# Nanobody substitutions against a Paenibacillus DUF7660 protein

The target is a DUF7660 family protein from an unclassified Paenibacillus.

Target sequence: MGKPNDLIDHIKTKEDFIQFVSLLRDNLAHKPEEWENRALADYFDAIESWMQDMDGFYQNQNKETPADASWQLFASILMAAKYYE

Starting nanobody, numbered sequentially: QVQLQESGGGLVAAGGSLRLSCAASGNSIIYYNMGWYRQAPGKERELVASIIVLGYTNYADSVKGRFTISRDNAKNTVYLAMASLKPEDTAVYYCAAIHWADASSYELRESDYDYWGQGTQVTVSS

Predicted structure:
Amino acid sequence: MGKPNDLIDHIKTKEDFIQFVSLLRDNLAHKPEEWENRALADYFDAIESWMQDMDGFYQNQNKETPADASWQLFASILMAAKYYE
Amino acid sequence: QVQLQESGGGLVAAGGSLRLSCAASGNSIIYYNMGWYRQAPGKERELVASIIVLGYTNYADSVKGRFTISRDNAKNTVYLAMASLKPEDTAVYYCAAIHWADASSYELRESDYDYWGQGTQVTVSS
């Protein structure tokens, strides 16, 4: 309920996304041990791999992958890349 | 670290309005979940309103429609606008904060907040 996914649901606008990026940067500085992908190269690898695999994530929720880019989608990708291996 | 200082309390007649301010220093409030709590004599401290990162708000049922929590990031200040005040709103009002990443649950309980102000008295006369 107070999980990172709940935060993503609240992202609607560019301004929300800018704040989300700030929160994510602050999270890395404040709790680096929560990050699987701390090196920049690992983070970009995670973004790529997540985007290749994300249809499965949406299918497991009985949803379709978003057809269009959105600020919420971008935020979900950045959050997933924190963890995704 | 963040330090919090409340202001704006006072004596007001029933039906009146007040606005409390919680000025923060030491860090930017955009990284913090913020709340207003109150404690009436002989009662436990209770949540009044909270505002989490990204600006989403929650209210106690007893104040919905009468109180509004807001933030001004440029002034690093959180406000509680109180309208249609009742004698039962009489209490010491406390501002509280926790870094968004330190919150252990979606439902932020009193024990989850790390930083507290000293309180400001609100007295509503009948």

All structures and binding outcomes here come from computation, not measurement.

## 1. p.Tyr31Arg + p.Ser105Asn

The binder's Tyr31, in CDR1, rests against target Leu23 and Asp26, while its CDR3 Ser105 grazes target Gly2. In a word, predicted binding is worse than for the starting design, our first baseline. The mutant has no reliable pose, and either substitution could be responsible.

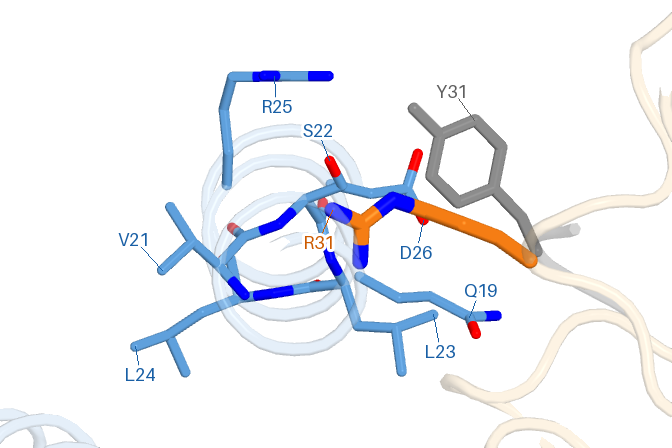
p.Tyr31Arg overlaid on the earlier pose near target Leu23 and Asp26, with the old side chain gray, the new one orange and target residues blue. Here and below, any dashes link polar atoms that lie close in one sampled model; the text follows the consensus of the predictions, so the two can differ.

## 2. p.Ile30Tyr + p.Ala103Ser

Binder Ile30 only brushes target Gln19 and Leu23, and Ala103 has no steady partner. The thing to know is that this pair strengthens the predicted interaction, so it becomes the baseline.

Tyr30 packs against both target residues and hydrogen bonds to target Ser22, plausibly because it offers a broad ring with a polar tip. Ser103 skims target Asn5, and binder Tyr56 loses its hydrogen bond to the target's His10 backbone.

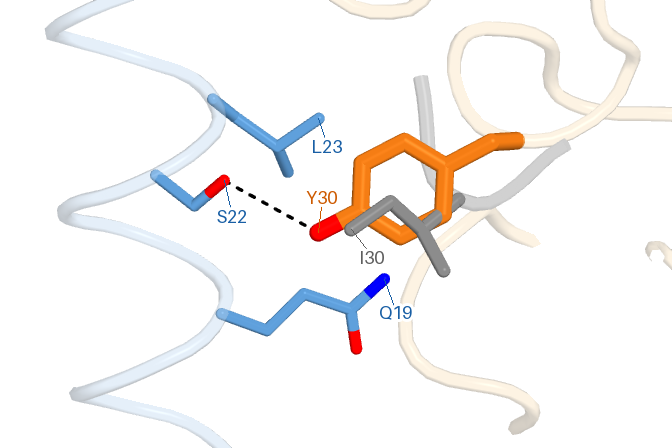
p.Ile30Tyr beside target Gln19, Ser22 and Leu23.

## 3. p.Leu54Phe + p.Trp100Phe

In CDR2, Leu54 sits against target Leu7, His10, Asp16 and Gln19. In CDR3, Trp100 meets target Leu7, Leu23 and Leu24. This mutant likely ranks below the baseline as a binder. Its placement is uncertain, though I suspect a smaller ring at 100 underfills that leucine patch.

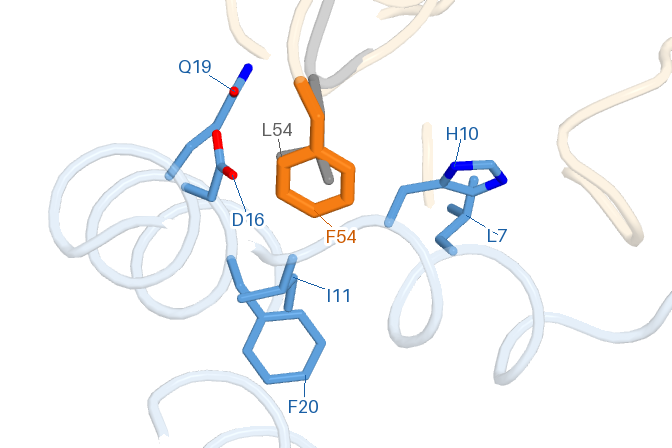
p.Leu54Phe among target Leu7, His10, Asp16 and Phe20.

## 4. p.Val53His + p.Ser104Tyr

Binder Val53 packs against target Leu7 and Leu23 and hydrogen bonds through its backbone to target Gln19. Ser104 leans on target Lys3. Following these substitutions, the target is expected to be bound far worse. No dependable pose emerges. Both side chains grow, and a polar histidine may suit the leucines poorly.

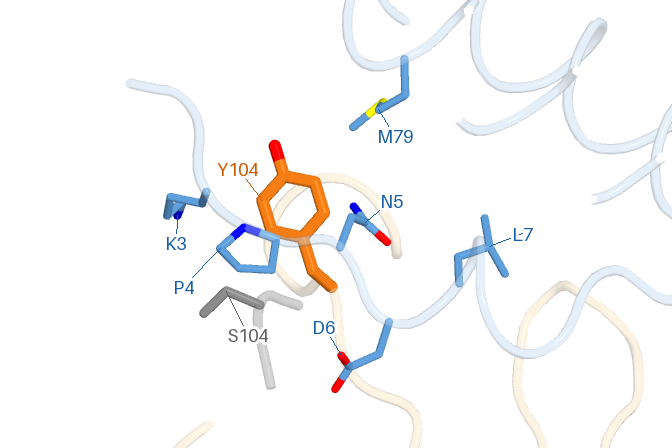
p.Ser104Tyr overlaid on the earlier pose, near target Lys3, Pro4 and Asn5.

## 5. p.Tyr31Arg

Here Tyr31, lying against target Leu23 and Asp26, is replaced alone. I'd sum up the prediction as far worse. The model cannot settle on a pose. Arginine might seem a natural partner for Asp26, but its charge apparently cannot replace the ring's packing.

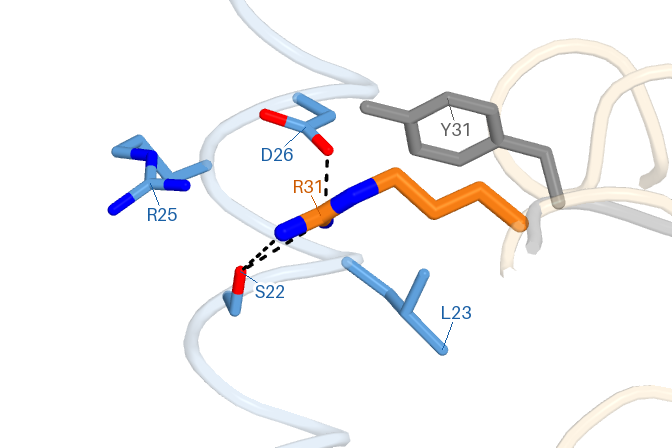
p.Tyr31Arg near target Leu23, Arg25 and Asp26.

## 6. p.Ala101Gly + p.Ser103Glu

Binder Ala101 brushes target Asn5 and Asn27, and Ser103 brushes Asn5. The pair leaves the predicted interaction about where it was, and the baseline stays.

The pose shifts, with the Gly101 backbone hydrogen bonding to target Lys31. Glu103 still only skims Asn5, so its charge seems to find no use.

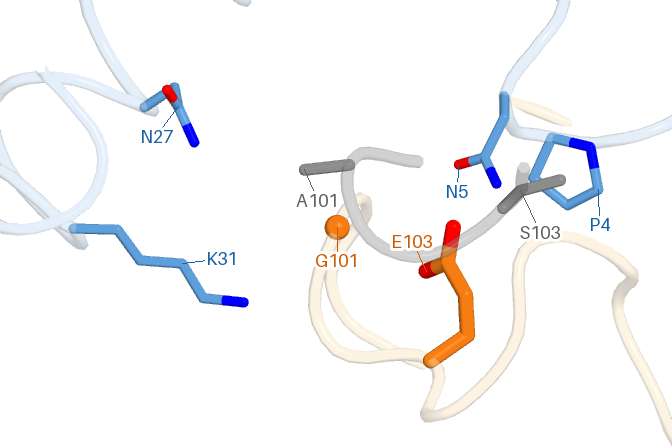
p.Ala101Gly + p.Ser103Glu near target Asn5, Asn27 and Lys31.

## 7. p.Tyr31Thr + p.Ser104Gly

These shrink the side chains touching target Leu23 and Asp26 (Tyr31) and target Lys3 (Ser104). The mutant is predicted to rank below the baseline, and it has no trustworthy pose. Losing the ring at 31 would fit the arginine result, though Gly104 may contribute.

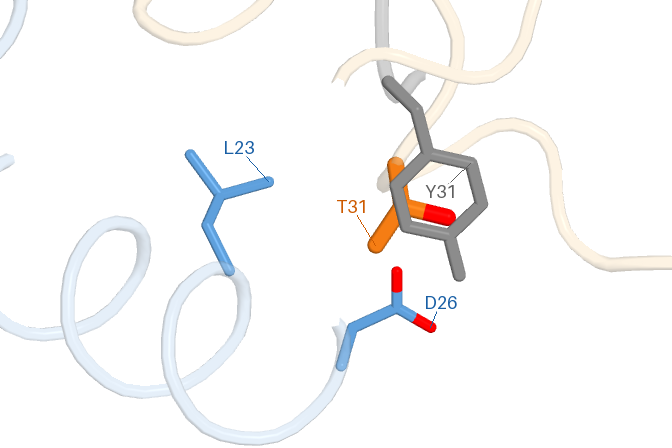
p.Tyr31Thr beside target Leu23 and Asp26.

## 8. p.His99Asp + p.Tyr106Gly

In the baseline's CDR3, His99 has no steady partner, and Tyr106 lies against target Asp6 and His10. With these substitutions, the target should be bound far better, according to the prediction. This is the new baseline.

Asp99 forms a salt bridge with target Lys31, while Gly106 just grazes target Asp6 and Asp9. Binder Ser105 now packs against target Pro4, makes a backbone-to-backbone hydrogen bond with it, and hydrogen bonds to Asp9. Charge pairing and a loop freed to settle closer could both help, but I can't separate them.

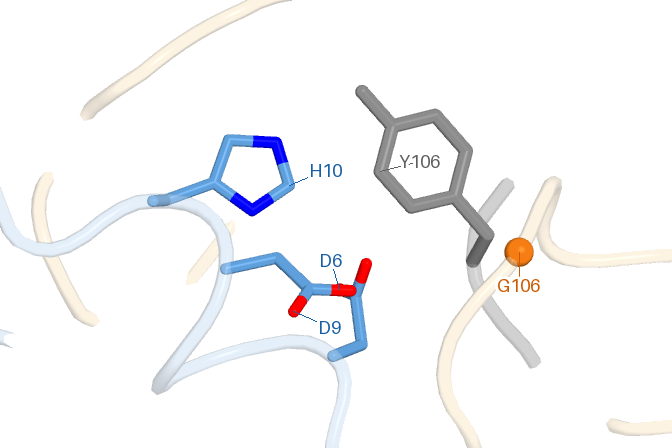
p.Tyr106Gly near target Asp6, Asp9 and His10.

## 9. p.Tyr56Ala + p.Ser103Asn

Binder Tyr56 covers target His10, Lys12 and Asp16, hydrogen bonding to the last. Ser103 makes backbone hydrogen bonds with target Asn5 and Asp6. The computed verdict is far worse.

Ala56 keeps only His10, and Asn103 loses steady contact. Binder Tyr31 and Leu54 also give up some packing. A new salt bridge from binder Asp102 to target Lys31 apparently cannot compensate for loosening all three loops.

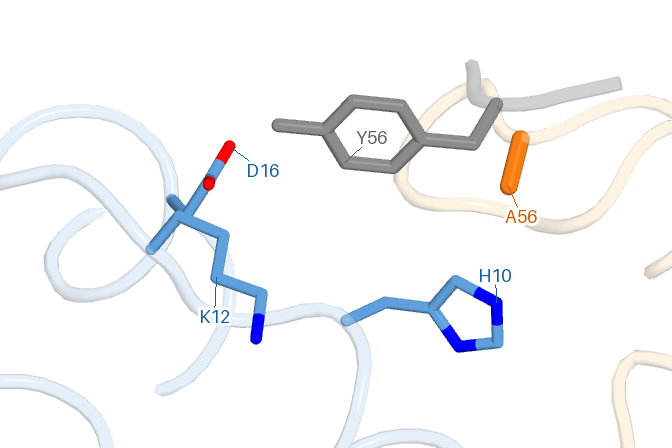
p.Tyr56Ala facing target His10, Lys12 and Asp16.

## 10. p.Tyr30Ser + p.Leu54Phe

Tyr30 engages target Gln19, Ser22 and Leu23, and Leu54 sits among target Leu7, His10, Ile11, Asp16 and Gln19. Together, the substitutions weaken the predicted interaction.

Ser30 manages only a light touch on Leu23. Phe54 trades His10 for target Phe20, and CDR3 loses contacts with target Pro4 and Asn5. Since position 54 stays well packed, the missing ring at 30 is my suspect.

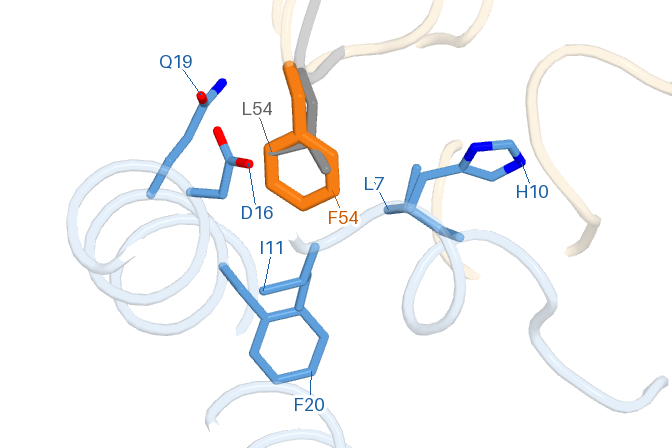
p.Leu54Phe with target Leu7, Ile11, Gln19 and Phe20.

## 11. p.Leu54Asp + p.Trp100Tyr

Leu54 touches target Leu7, Ile11 and Asp16, among others. Trp100 now packs against target Asn5, Leu7, Phe20, Leu23, Leu24 and Met79, with a backbone hydrogen bond to Asn5. This mutant likely ranks far below the baseline.

No convincing complex is predicted. Asp54 would put a negative charge beside Asp16, and Tyr100 would bring a smaller, more polar ring into a greasy site. Either could hurt.

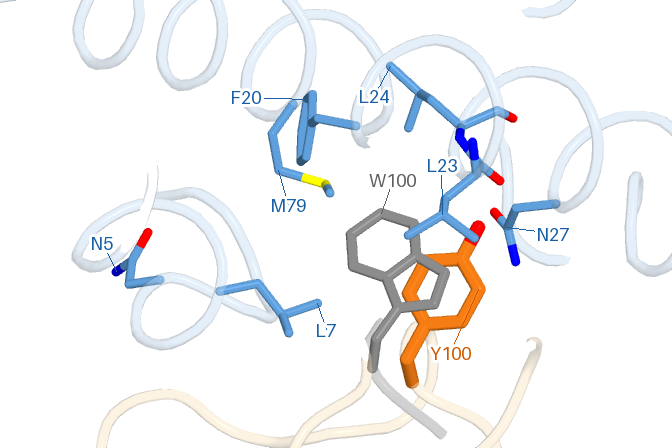
p.Trp100Tyr among target Leu7, Phe20, Leu23, Leu24 and Met79.

## 12. p.Ile52Thr + p.Ser105Asn

Binder Ile52 rests on target His10, while Ser105 hydrogen bonds to target Pro4 and Asp9. After this change, expected binding is far worse.

Thr52 only brushes target Leu7 and His10, and Asn105 only brushes Pro4 and Asp6. Binder Trp100 lets go of target Asn5, and Tyr56 stops packing on Asp16. Less hydrophobic bulk at 52 and a poorer fit at 105 are both plausible causes.

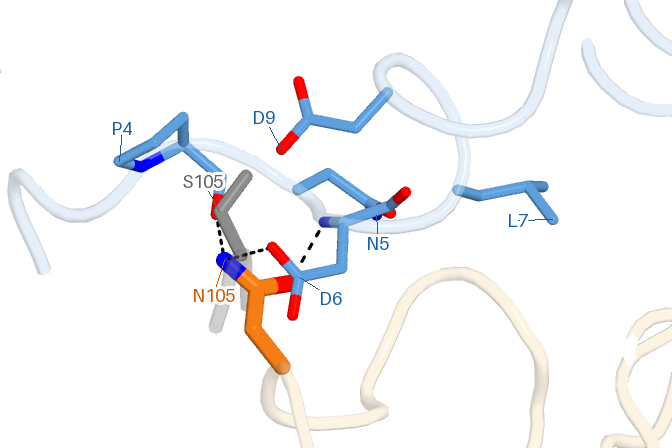
p.Ser105Asn near target Pro4, Asp6 and Asp9.

## 13. p.Tyr56Trp

Tyr56 spans target His10 and Lys12 and hydrogen bonds to Asp16. My one-word summary of the prediction is worse.

Trp56 packs against target Leu7 and His10 instead. CDR3 gains hydrogen bonds to target Asp6, but binder Tyr30 loses Gln19 and Ser22, and Tyr31 loses Leu23. The site seems to prefer tyrosine's shape and hydroxyl to extra aromatic surface.

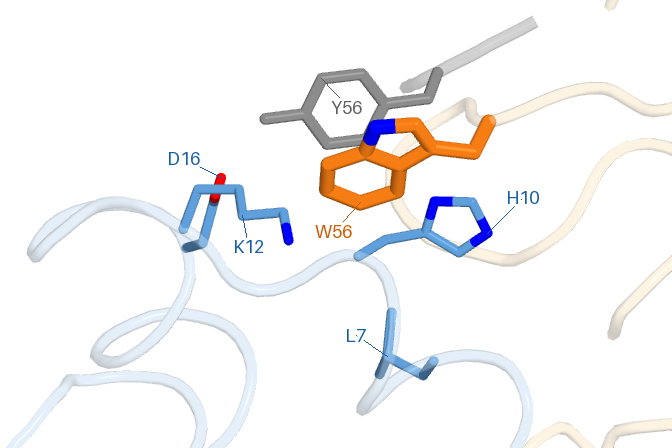
p.Tyr56Trp with target Leu7, His10, Lys12 and Asp16.

## 14. p.Val53Gly + p.Ser105Thr

Val53 sits against target Leu7 and Leu23, and Ser105 holds target Pro4 and Asp9. This pair sharply weakens the modelled interaction, leaving no reliable pose. Glycine removes the side chain that meets the leucines, and threonine's extra methyl may crowd the CDR3 contact.

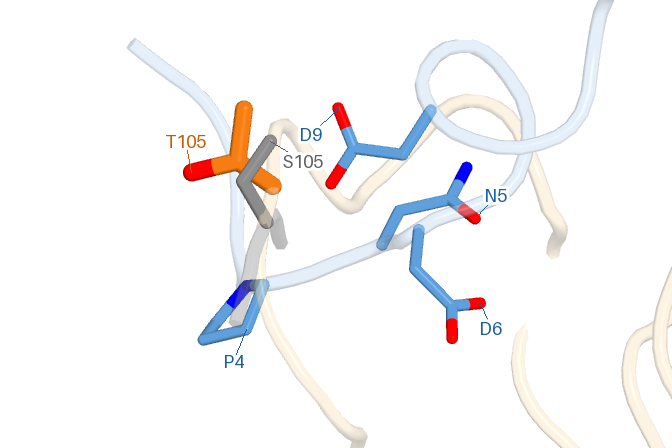
p.Ser105Thr beside target Pro4 and Asp9.

## 15. p.Leu54Val + p.Leu108Ala

Leu54 contacts target Leu7, His10, Ile11, Asp16 and Gln19, whereas Leu108 in CDR3 just grazes target Asp6. The mutant likely ranks alongside the baseline, which is kept.

Val54 retains Leu7, His10 and Asp16, and Ala108 makes no steady contact. Binder Tyr31 and Tyr56 lose their hydrogen bonds to target Asp26 and Asp16, perhaps offset by a salt bridge from binder Asp102 to target Lys31.

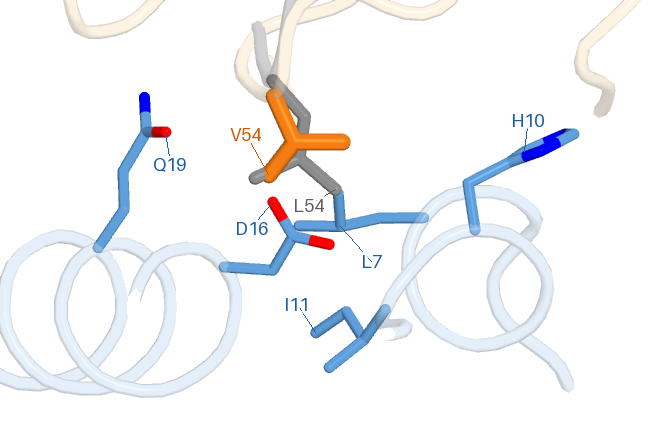
p.Leu54Val among target Leu7, His10 and Asp16.

## 16. p.Tyr30Ile

This restores the starting residue where Tyr30 meets target Gln19, Ser22 and Leu23. The target is then predicted to be bound worse than by the baseline.

Ile30 merely skims Leu23, and binder Tyr56 stops packing on target Asp16, although Ser105 gains a hydrogen bond to the target's Pro4 backbone. This lone substitution shows that Tyr30 contributes, probably through both ring and hydroxyl.

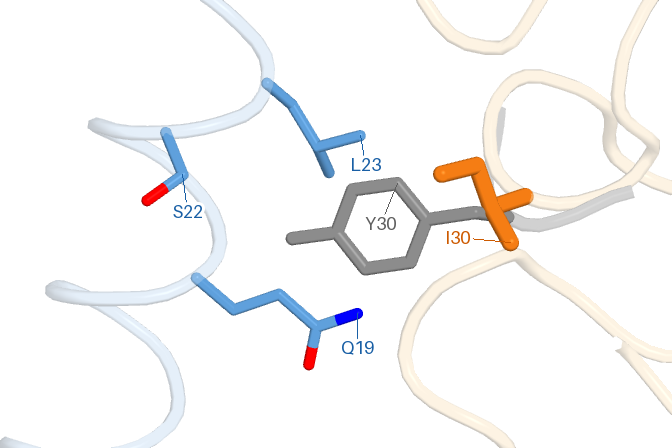
p.Tyr30Ile facing target Gln19, Ser22 and Leu23.

## 17. p.Leu54Phe

Leu54, among target Leu7, His10, Ile11, Asp16 and Gln19, now changes by itself. In a word, predicted binding is better, making this the baseline.

Phe54 gives up His10 but reaches target Phe20, and binder Ile52 gains target Leu7. Fuller hydrophobic packing seems to outweigh what Trp100 and Ser105 lose at target Asn5 and Pro4. The accompanying substitutions therefore probably dragged down mutants 3 and 10, although mutant 3 had a different baseline.

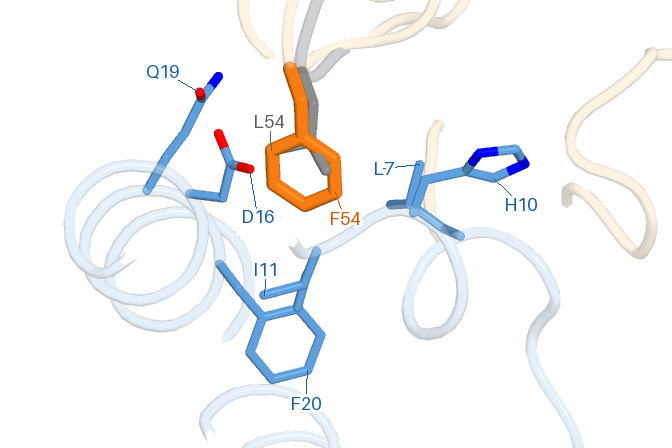
p.Leu54Phe beside target Leu7, Ile11 and Phe20.

## 18. p.Asn33Ile + p.Val53Thr

Asn33 in CDR1 brushes target Leu7. Val53 packs against target Leu7 and Leu23, with its backbone bonded to Gln19. These substitutions weaken the predicted interaction.

Ile33 only grazes target Asp6. Thr53 keeps the leucines but loses the hydrogen bond, and binder Tyr31 leaves target His30, while CDR3 regains contacts with Asn5 and Asp6. A hydroxyl may be unwelcome beside the leucines, though Ile33 could share the blame.

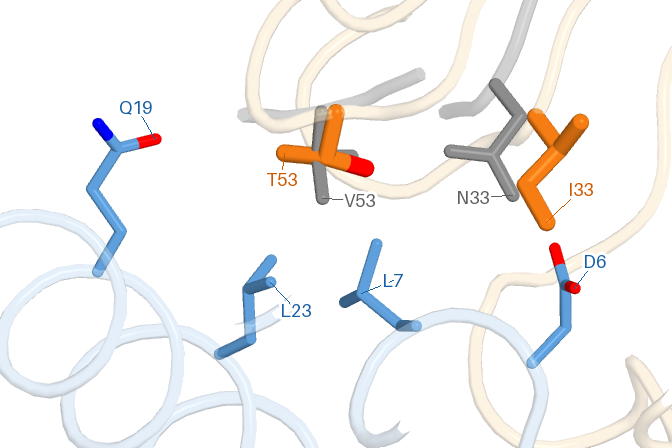
p.Asn33Ile + p.Val53Thr near target Asp6, Leu7, Gln19 and Leu23.

## 19. p.Tyr31His + p.Tyr56Gly

Tyr31 covers target Leu23, Asp26 and His30, and Tyr56 covers target His10, Lys12 and Asp16. Each hydrogen bonds to its aspartate. This mutant likely ranks far below the baseline.

His31 keeps only packing on Asp26, and Gly56 has no steady partner. Binder Phe54 gains target Leu23, but Val53 loses Leu7. Both tyrosines lose their hydrogen bonds and most of their packing, which probably explains the drop.

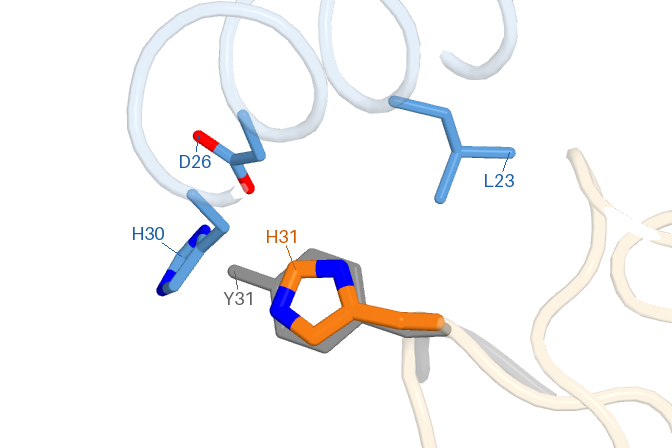
p.Tyr31His near target Leu23, Asp26 and His30.

## What this target wants from a binder

The best design is mutant 17, carrying p.Ile30Tyr + p.Leu54Phe + p.His99Asp + p.Ala103Ser + p.Tyr106Gly. It is predicted to bind far better than the start, with a confidently modelled interface.

Final sequence: QVQLQESGGGLVAAGGSLRLSCAASGNSIYYYNMGWYRQAPGKERELVASIIVFGYTNYADSVKGRFTISRDNAKNTVYLAMASLKPEDTAVYYCAAIDWADSSSGELRESDYDYWGQGTQVTVSS

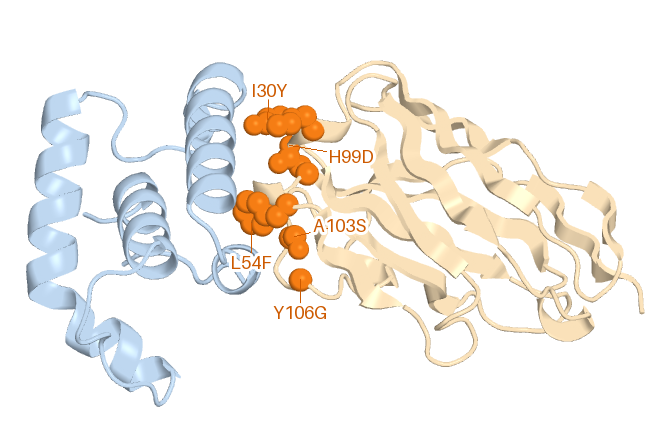
The final complex, with the target pale blue, the binder pale orange and the changed side chains as orange spheres.

The predictions favor a hydrophobic center around target Leu7, Phe20 and Leu23. On the binder, that means Ile52, a small nonpolar Val53, an aromatic Phe54 and the large ring of Trp100, which also reaches target Leu24 and Met79.

Around that center, they favor tyrosines at binder positions 30, 31 and 56, which pack while hydrogen bonding to target Ser22, Asp26 and Asp16, respectively. In CDR3, they favor Asp99 combined with Gly106, and keeping the small Ser105. Binder Asp99 and Asp102 both pair with target Lys31, though Asp102 also lies near target Glu34, so further negative charge there may be unhelpful.

On this evidence, avoid replacing those tyrosines, shrinking Trp100, or putting polar or charged side chains at 52 to 54. Many of these changes were tried only in pairs, so the firmest support is for Tyr30, Tyr31, Phe54 and Tyr56.